Editing a minibinder against the neuropilin-1 CUB domain

The target is a CUB domain of rat neuropilin-1.

Target sequence: CGGTIKIENPGYLTSPGYPHSYHPSEKCEWLIQAPEPYQRIMINFNPHFDLEDRDCKYDYVEVIDGENEGGRLWGKFCGKIAPSPVVSSGPFLFIKFVSDYETHGAGFSIRYEIF

Starting binder, 73 residues: GPLAGMSPEEILEEALLIVRRMLEAALEQMELYLRQRASRESPEEQREKFDRYLESLARNMRAVIEDAIRAAQ

Predicted starting complex, target first:
């Protein structure tokens, strides 16, 4: 899981196993990159979203506006309510998914596109 | 950044485009969710998920507009 996605067309990234239970002990990092530096990225979560809610301490998805973890944290999400759409400030969005040893939930699906 | 060299008017027009695109994309995802039938959620649970999703969408759309107003000053 994870890697660099150089967007050409709209696409999806998901927790491993989506829409069925996500896998335990995952650490997935995606860098989503628009083709041109003046472009921006929009992402949308499917409402079929479920990461075990322990104050997002163990299972979570982070959305970061930037090239890596050092970018601006847009949000850290868990529970049953999907995050709202996000539009990046520039050509990068960084997505991090972490799960621990015990997991329950559908996970998440993110649709990305050049904005 | 993507706002560099833009007039105040252009900044505000871009924000409105962003908000329109966010709304359109969110509606597509809501439709997909309703059609996929992968969930065994009750109608009440589905309503709650939609209500909370819409609340989040409204907050983020507002933030986009507020940022644009600030940048256009």
């Amino acid at each position: 899981c994870g890697g660099t996605i150089k967007i050409e067309n709209p696409g999806y990234l998901t927790s491993p196993g989506y829409p069925h239970s996500y896998h335990p002990s995952e650490k997935c990092e995606w860098l989503i990159q628009a083709p041109e530096p003046y472009q921006r990225i929009m992402i949308n979560f499917n409402p079929h979203f479920d990461l075990e809610d322990r104050d997002c301490k163990y299972d979570y998805v982070e959305v970061i506006d930037g090239e890596n973890e050092g970018g601006r944290l847009w949000g850290k999400f868990c529970g049953k309510i999907a995050p709202s759409p996000v539009v990046s400030s520039g050509p990068f969005l960084f997505i991090k998914f972490v799960s621990d040893y015990e997991t329950h939930g559908a996970g998440f699906s993110i649709r990305y596109e050049i904005f | 950044g993507p706002l560099a060299g833009m007039s105040p008017e252009e900044i505000l027009e871009e924000a409105l485009l962003i908000v329109r695109r966010m709304l359109e994309a969110a509606l597509e995802q809501m439709e997909l969710y309703l059609r996929q039938r992968a969930s065994r959620e009750s109608p009440e649970e589905q309503r709650e998920k939609f209500d909370r999703y819409l609340e989040s969408l409204a907050r983020n759309m507002r933030a986009v507009i507020e940022d644009a107003i600030r940048a256009a000053q």

All structures and binding effects described here are computed predictions, not measurements.

The first variant changes binder Tyr33 to Phe, in the first helix. The model suggests that this leaves affinity about where it was. Either ring rests against target Pro47 and His48, so the hydroxyl appears dispensable, although binder Lys49 loses its hydrogen bond to the target's Pro47 backbone. The starting binder remains the parent sequence.

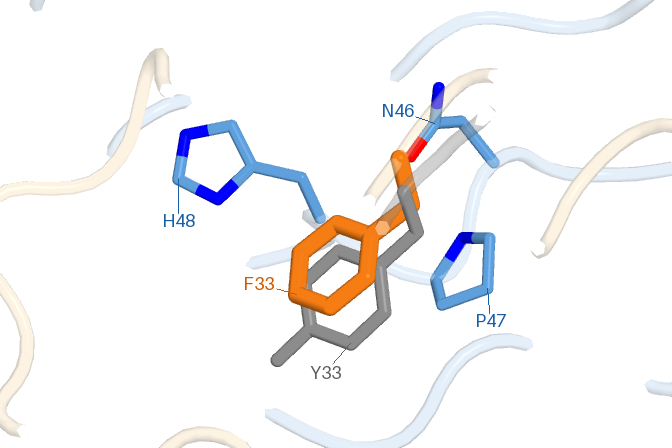
Binder Tyr33 to Phe, with the old side chain in gray, the new one in orange, and target Asn46, Pro47 and His48 in blue. Here and below, any dashes link polar atoms that lie close in one sampled model; the text goes by what most predictions agree on, which may be fewer bonds.

Changing Gln29 to Glu, also in the first helix, seems to do little to predicted binding. Gln hydrogen-bonds to the backbone of target Asn44 and lies along Asn44, Phe45 and Asn46. Glu instead bonds to target Tyr12 and Asn46 and touches Asn44 and Arg111. The exchanged contacts may roughly balance, and the edit is not kept.

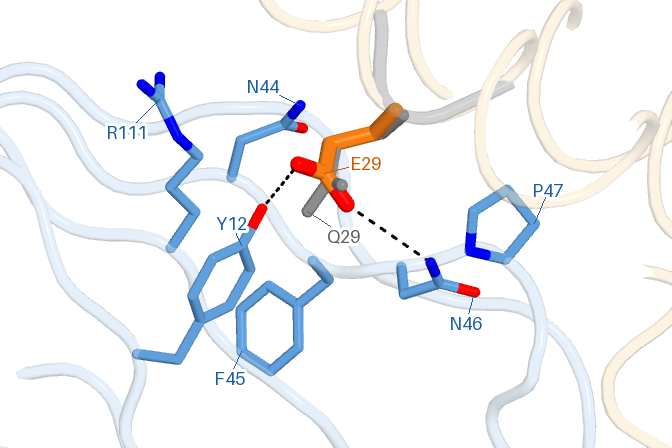
Binder Gln29 to Glu, with target Tyr12, Asn44, Phe45, Asn46 and Arg111.

Ser56 to Thr, in the second helix, is predicted to help binding. Ser only grazes target Ser84, and Thr adds an equally faint contact with target Ile81. Its extra methyl group may fill a little space there, but such light contacts hardly explain the gain. This variant becomes the parent sequence.

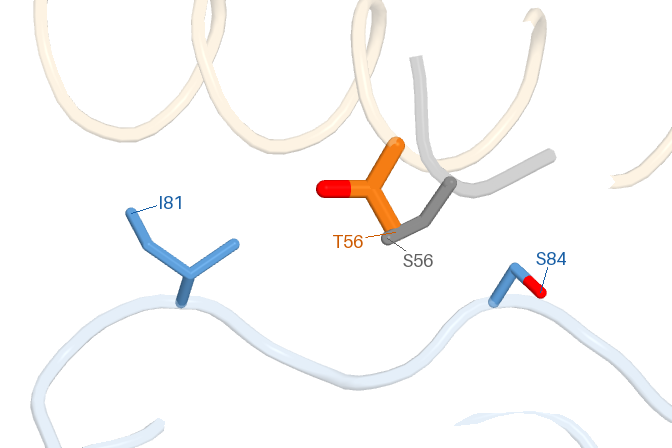
Binder Ser56 to Thr, with target Ile81 and Ser84.

The next variant pairs Arg21 to Val with Ala25 to Gly, a turn apart in the first helix. It would seem to leave predicted affinity far higher. Val keeps Arg's contacts with target Met42 and Phe115 but gives up the salt bridge to Glu113. Ala sits against target Asn44, whereas Gly only brushes Asn44, Arg111 and Glu113. Nearby, binder Met22 reaches target Met42, and the backbones of binder Ala26 and Gln29 gain hydrogen bonds to target Asn44 and Asn46, respectively, though some bonds elsewhere are lost. Smaller side chains may let the helix settle closer, but neither edit can be credited alone. Both join Thr56 in the parent sequence.

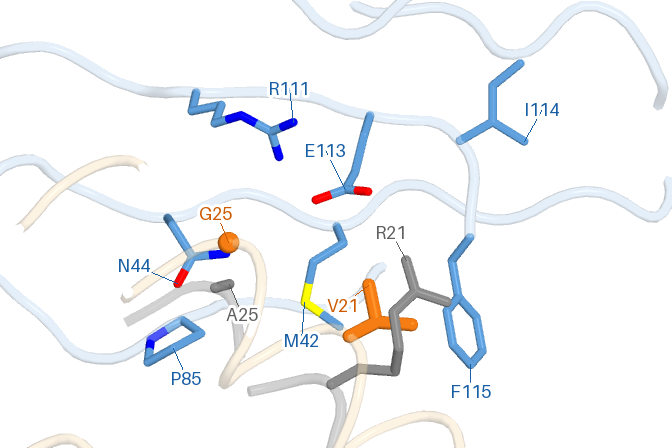
Binder Arg21 to Val and Ala25 to Gly, with target Met42, Asn44, Arg111, Glu113 and Phe115.

Carrying Ile18 to Thr and Leu32 to Glu, the binder is expected to attach far less firmly. Both edits make hydrophobic sites on the first helix more polar. Position 18 moves from target Phe115 to Val87, position 32 moves from target Tyr12 to Pro47, and the binder as a whole shifts. This variant cannot separate the two effects, and neither edit is kept.

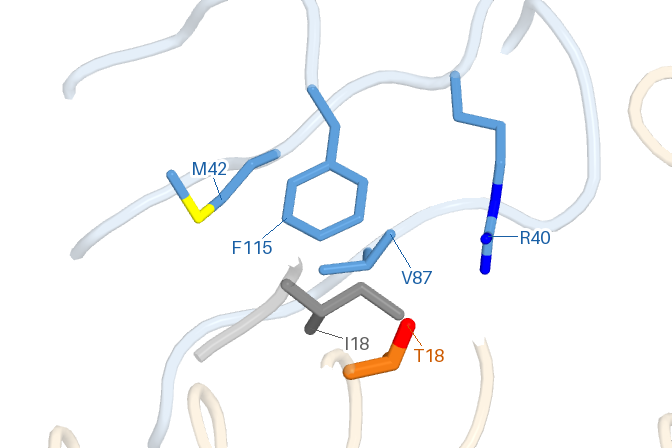
Binder Ile18 to Thr in the paired variant, with target Arg40, Met42, Val87 and Phe115.

Taken alone, Ile18 to Thr is predicted to bind far less tightly than the parent sequence. Thr again leaves target Phe115 for Val87, the binder shifts, and its Met22 loses target Met42. The smaller, more polar side chain is probably a poor substitute for Ile against an aromatic ring. Ile18 stays.

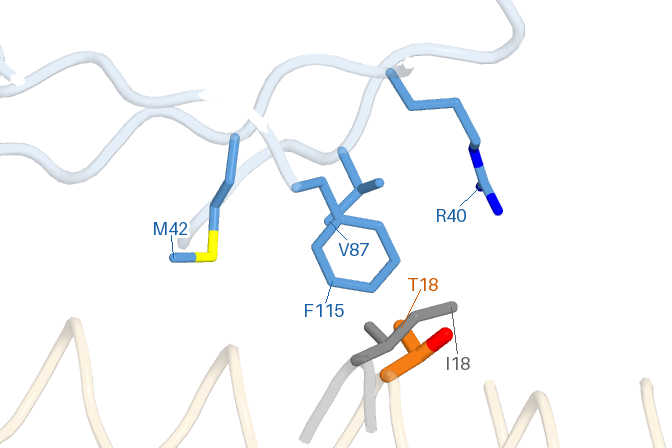
Binder Ile18 to Thr alone, with target Arg40, Met42, Val87 and Phe115.

For Lys49 to Thr, in the second helix, the model suggests much lower affinity. Lys lies against target Lys80 and hydrogen-bonds to the backbone of target Phe49. Thr touches target Ile81 instead, and the repositioned binder loses the contact between its Val21 and target Phe115. Thr probably lacks the reach for that backbone bond, and the parent sequence keeps Lys.

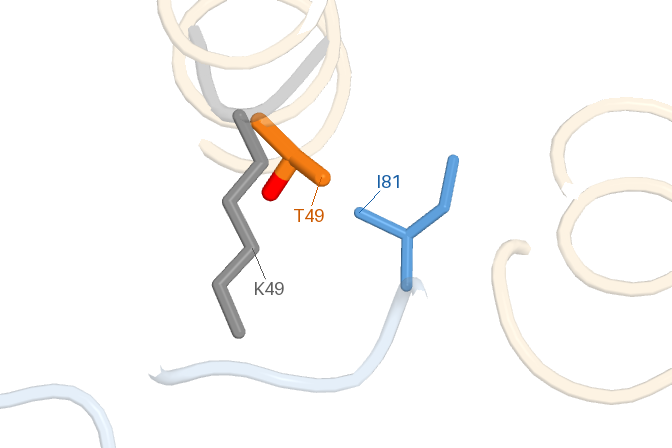
Binder Lys49 to Thr beside target Ile81, with the parent binder overlaid on the variant's pose.

Combining Glu14 to Asp in the first helix with Leu57 to Val in the second seems to hurt predicted binding badly. Asp retains the salt bridge to target Arg40, and Val keeps target Pro85 while adding Ser84, so the local contacts do not explain the drop. Farther away, binder Met22 loses target Met42, and binder Ala26 and Gln29 lose hydrogen bonds to target Asn44. Both edits are dropped.

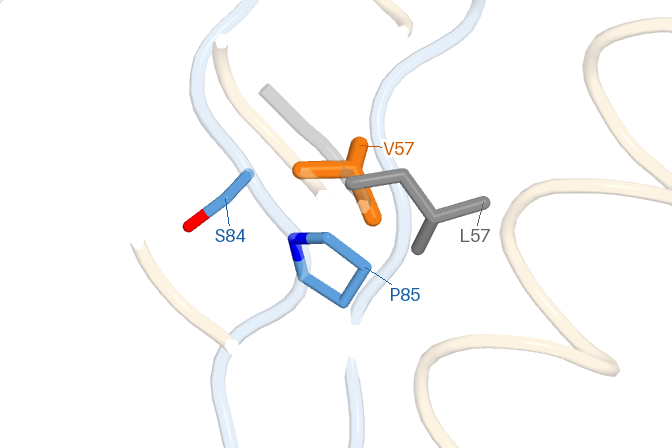
Binder Leu57 to Val, with target Ser84 and Pro85.

On its own, Glu14 to Asp is computed to hurt binding severely. Glu pairs with target Arg40 in the parent sequence, but the variant cannot be placed reliably on the target. Asp has the same charge and is one methylene shorter, so reach may matter, though the salt bridge in the preceding variant makes that explanation uncertain. Glu14 stays.

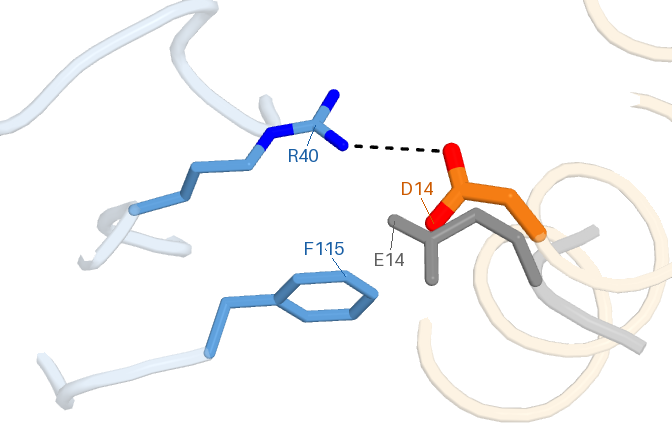
Binder Glu14 to Asp, with target Arg40 and Phe115.

It would seem that Leu32 to Glu, by itself, leaves predicted affinity far lower. Leu rests against target Tyr12, while the Glu variant yields no trustworthy complex. A plausible reading is that the tyrosine ring favors a hydrocarbon neighbor over a carboxylate, which is costly to shield from water. The edit is discarded.

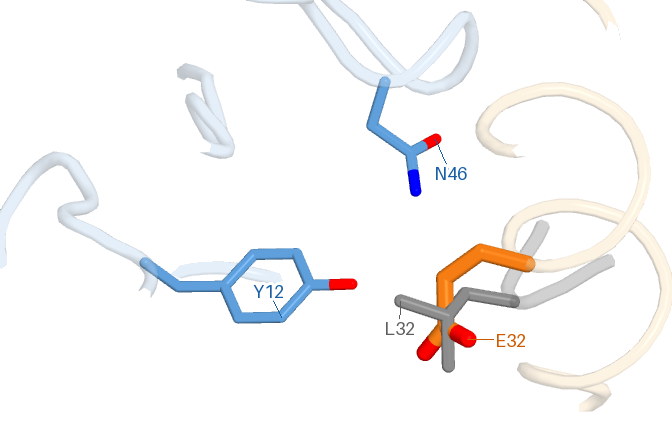
Binder Leu32 to Glu, with target Tyr12 and Asn46.

Carrying Leu27 to Ile together with Leu32 to Glu, the binder is expected to attach much less firmly. Neither Leu nor Ile at position 27, in the first helix, touches the target consistently. Glu32 loses target Tyr12 without finding a stable partner, and the binder shifts. Ile27 evidently does not rescue Glu32, and the parent sequence is unchanged.

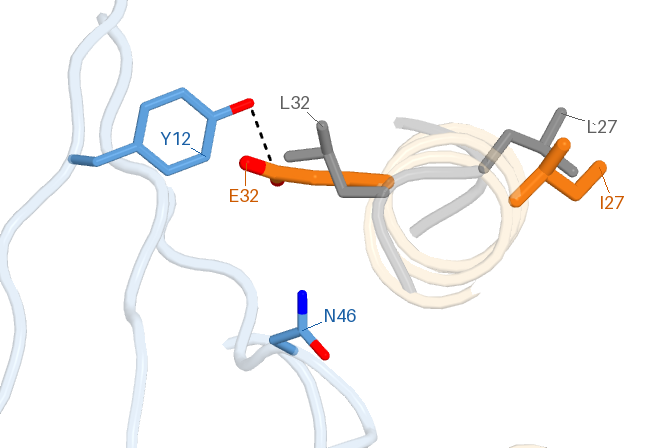
Binder Leu27 to Ile and Leu32 to Glu, with target Tyr12 and Asn46.

The variant with Glu14 to Trp and Gly25 to Gln is modelled as binding far less tightly than the parent sequence. It has no dependable bound arrangement from which to read new contacts. Trp cannot form Glu's salt bridge with target Arg40, and Gln may crowd the spot where Gly skims target Asn44, Arg111 and Glu113. Either could be responsible, and neither is kept.

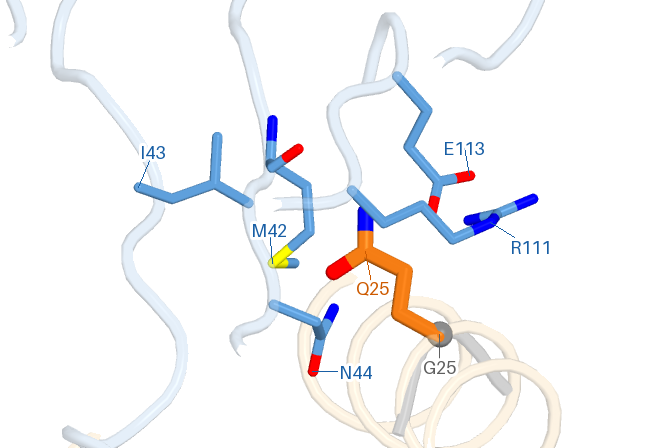
Binder Gly25 to Gln, overlaid on the parent pose, with target Met42, Asn44, Arg111 and Glu113.

With Gln29 to Asp and the loop edit Glu41 to Pro, the model suggests much lower affinity. The binder's placement becomes uncertain. Asp may be too short to reproduce Gln's hydrogen bonds to target Asn46 and the Asn44 backbone, given that the longer Glu is tolerated in the starting binder. Glu41 only brushes target His48, but Pro could also reshape the loop. Both edits are set aside.

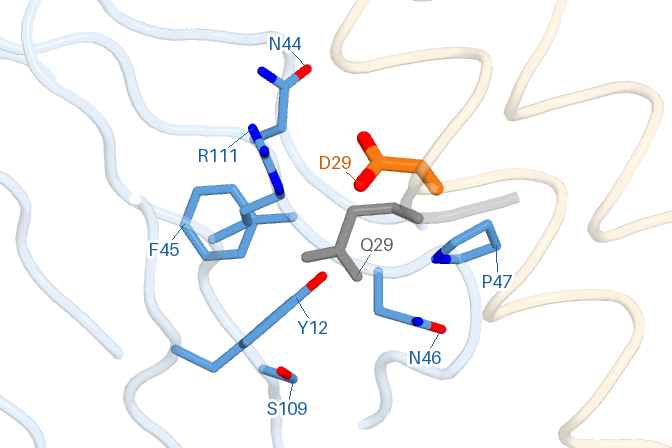
Binder Gln29 to Asp, overlaid on the parent pose, with target Tyr12, Asn44, Phe45, Asn46 and Arg111.

Val21 to Ile with Leu32 to Ala seems to hurt predicted binding greatly. No reliable complex emerges. Ile adds bulk where Val fits against target Met42 and Phe115, while Ala removes most of the side chain that meets target Tyr12. Crowding, lost hydrophobic contact or both could be the cause, and the parent sequence stands.

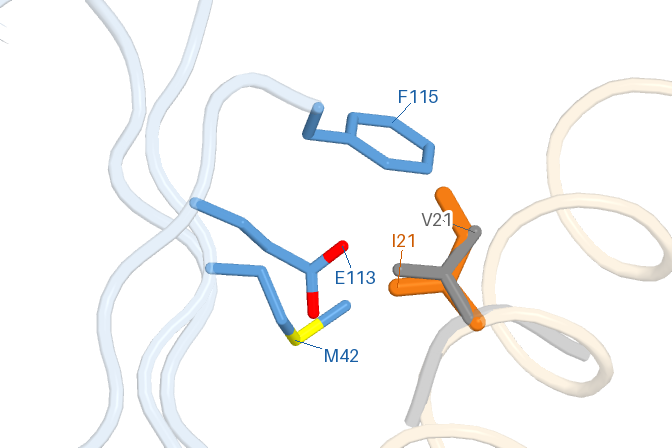
Binder Val21 to Ile, overlaid on the parent pose, with target Met42, Glu113 and Phe115.

Ser39 to Met in the loop, with Tyr53 to Gln in the second helix, is predicted to hurt binding sharply. Ser lightly touches target His48, whereas Met finds no lasting contact. Tyr hydrogen-bonds to the backbone of target Phe45 and nestles against Phe45, Pro47 and Ala82. Gln instead contacts target Ile81 and bonds to its backbone as the binder shifts. Losing the ring is a plausible cause, but it is not tested alone. Neither edit is kept.

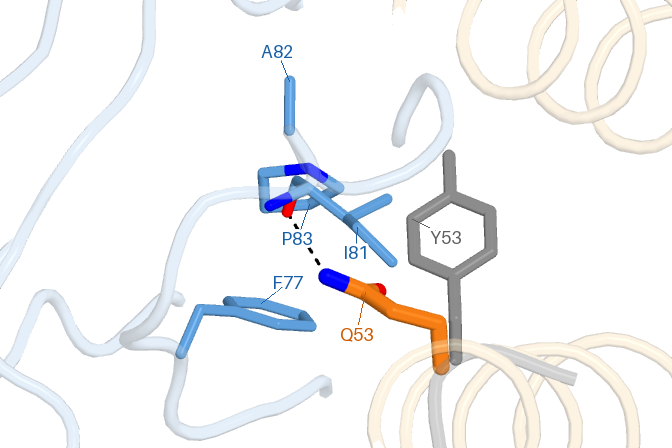
Binder Tyr53 to Gln near target Phe77, Ile81, Ala82 and Pro83, with the parent binder overlaid on the variant's pose.

It would seem that Glu24 to Arg, in the first helix, leaves predicted affinity higher. Glu has no consistent partner, whereas Arg forms a salt bridge with target Glu113, the residue that pairs with Arg21 in the starting binder. Binder Val21 now touches Glu113 too, and the backbone hydrogen bond to target Asn44 passes from binder Ala26 to Met22. The complementary charge probably outweighs the loss of some second-helix contact with target Ser84 and Pro85. The edit is kept.

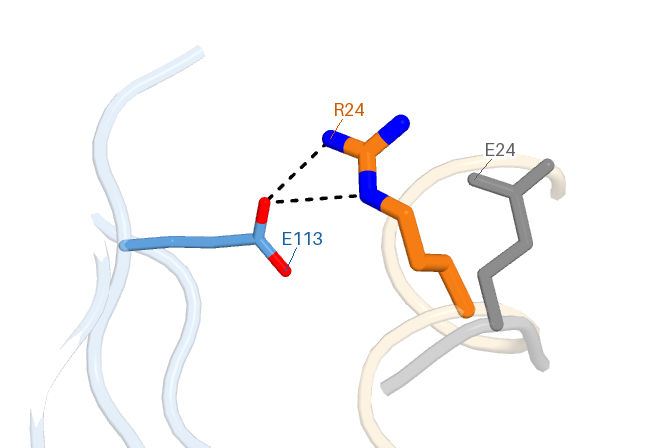
Binder Glu24 to Arg, with target Glu113.

The best design overall carries Arg21 to Val, Glu24 to Arg, Ala25 to Gly and Ser56 to Thr. It is predicted to bind far better than the starting binder, and its interface is modelled with confidence.

Final sequence: GPLAGMSPEEILEEALLIVRVMLRGALEQMELYLRQRASRESPEEQREKFDRYLETLARNMRAVIEDAIRAAQ

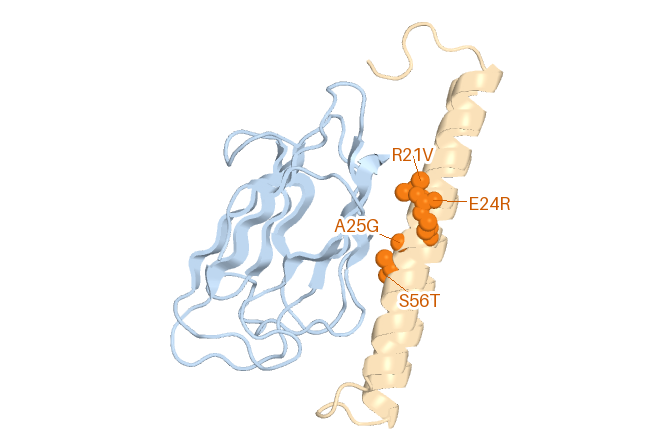
The final complex, with the target in pale blue, the binder in pale orange, and side chains that differ from the start as orange spheres.

Along the binder's first helix, the predictions favor hydrophobic side chains against the target's aromatic rings, with Ile18 on target Phe115 and Leu32 on target Tyr12. Between them they favor small residues, Val21 and Gly25, supported as a pair, over target Met42 and Asn44. Long charged side chains suit the neighboring charges, with Glu14 facing target Arg40 and Arg24 facing target Glu113. Position 29 appears to need a polar side chain of Gln's length to bond around target Asn44 and Asn46, while either Tyr or Phe at 33 covers target Pro47 and His48.

On the second helix, the predictions favor keeping Lys49 and Tyr53, which reach the target's backbone at Phe49 and Phe45, and placing Thr56 beside target Ser84. They argue most directly against Asp14, Thr18, Glu32 and Thr49 in the binder, each strongly unfavorable alone. Added bulk at 21 or 25, a shorter side chain at 29 or 32, and loss of the ring at 53 also look unfavorable, though that evidence comes only from combined edits.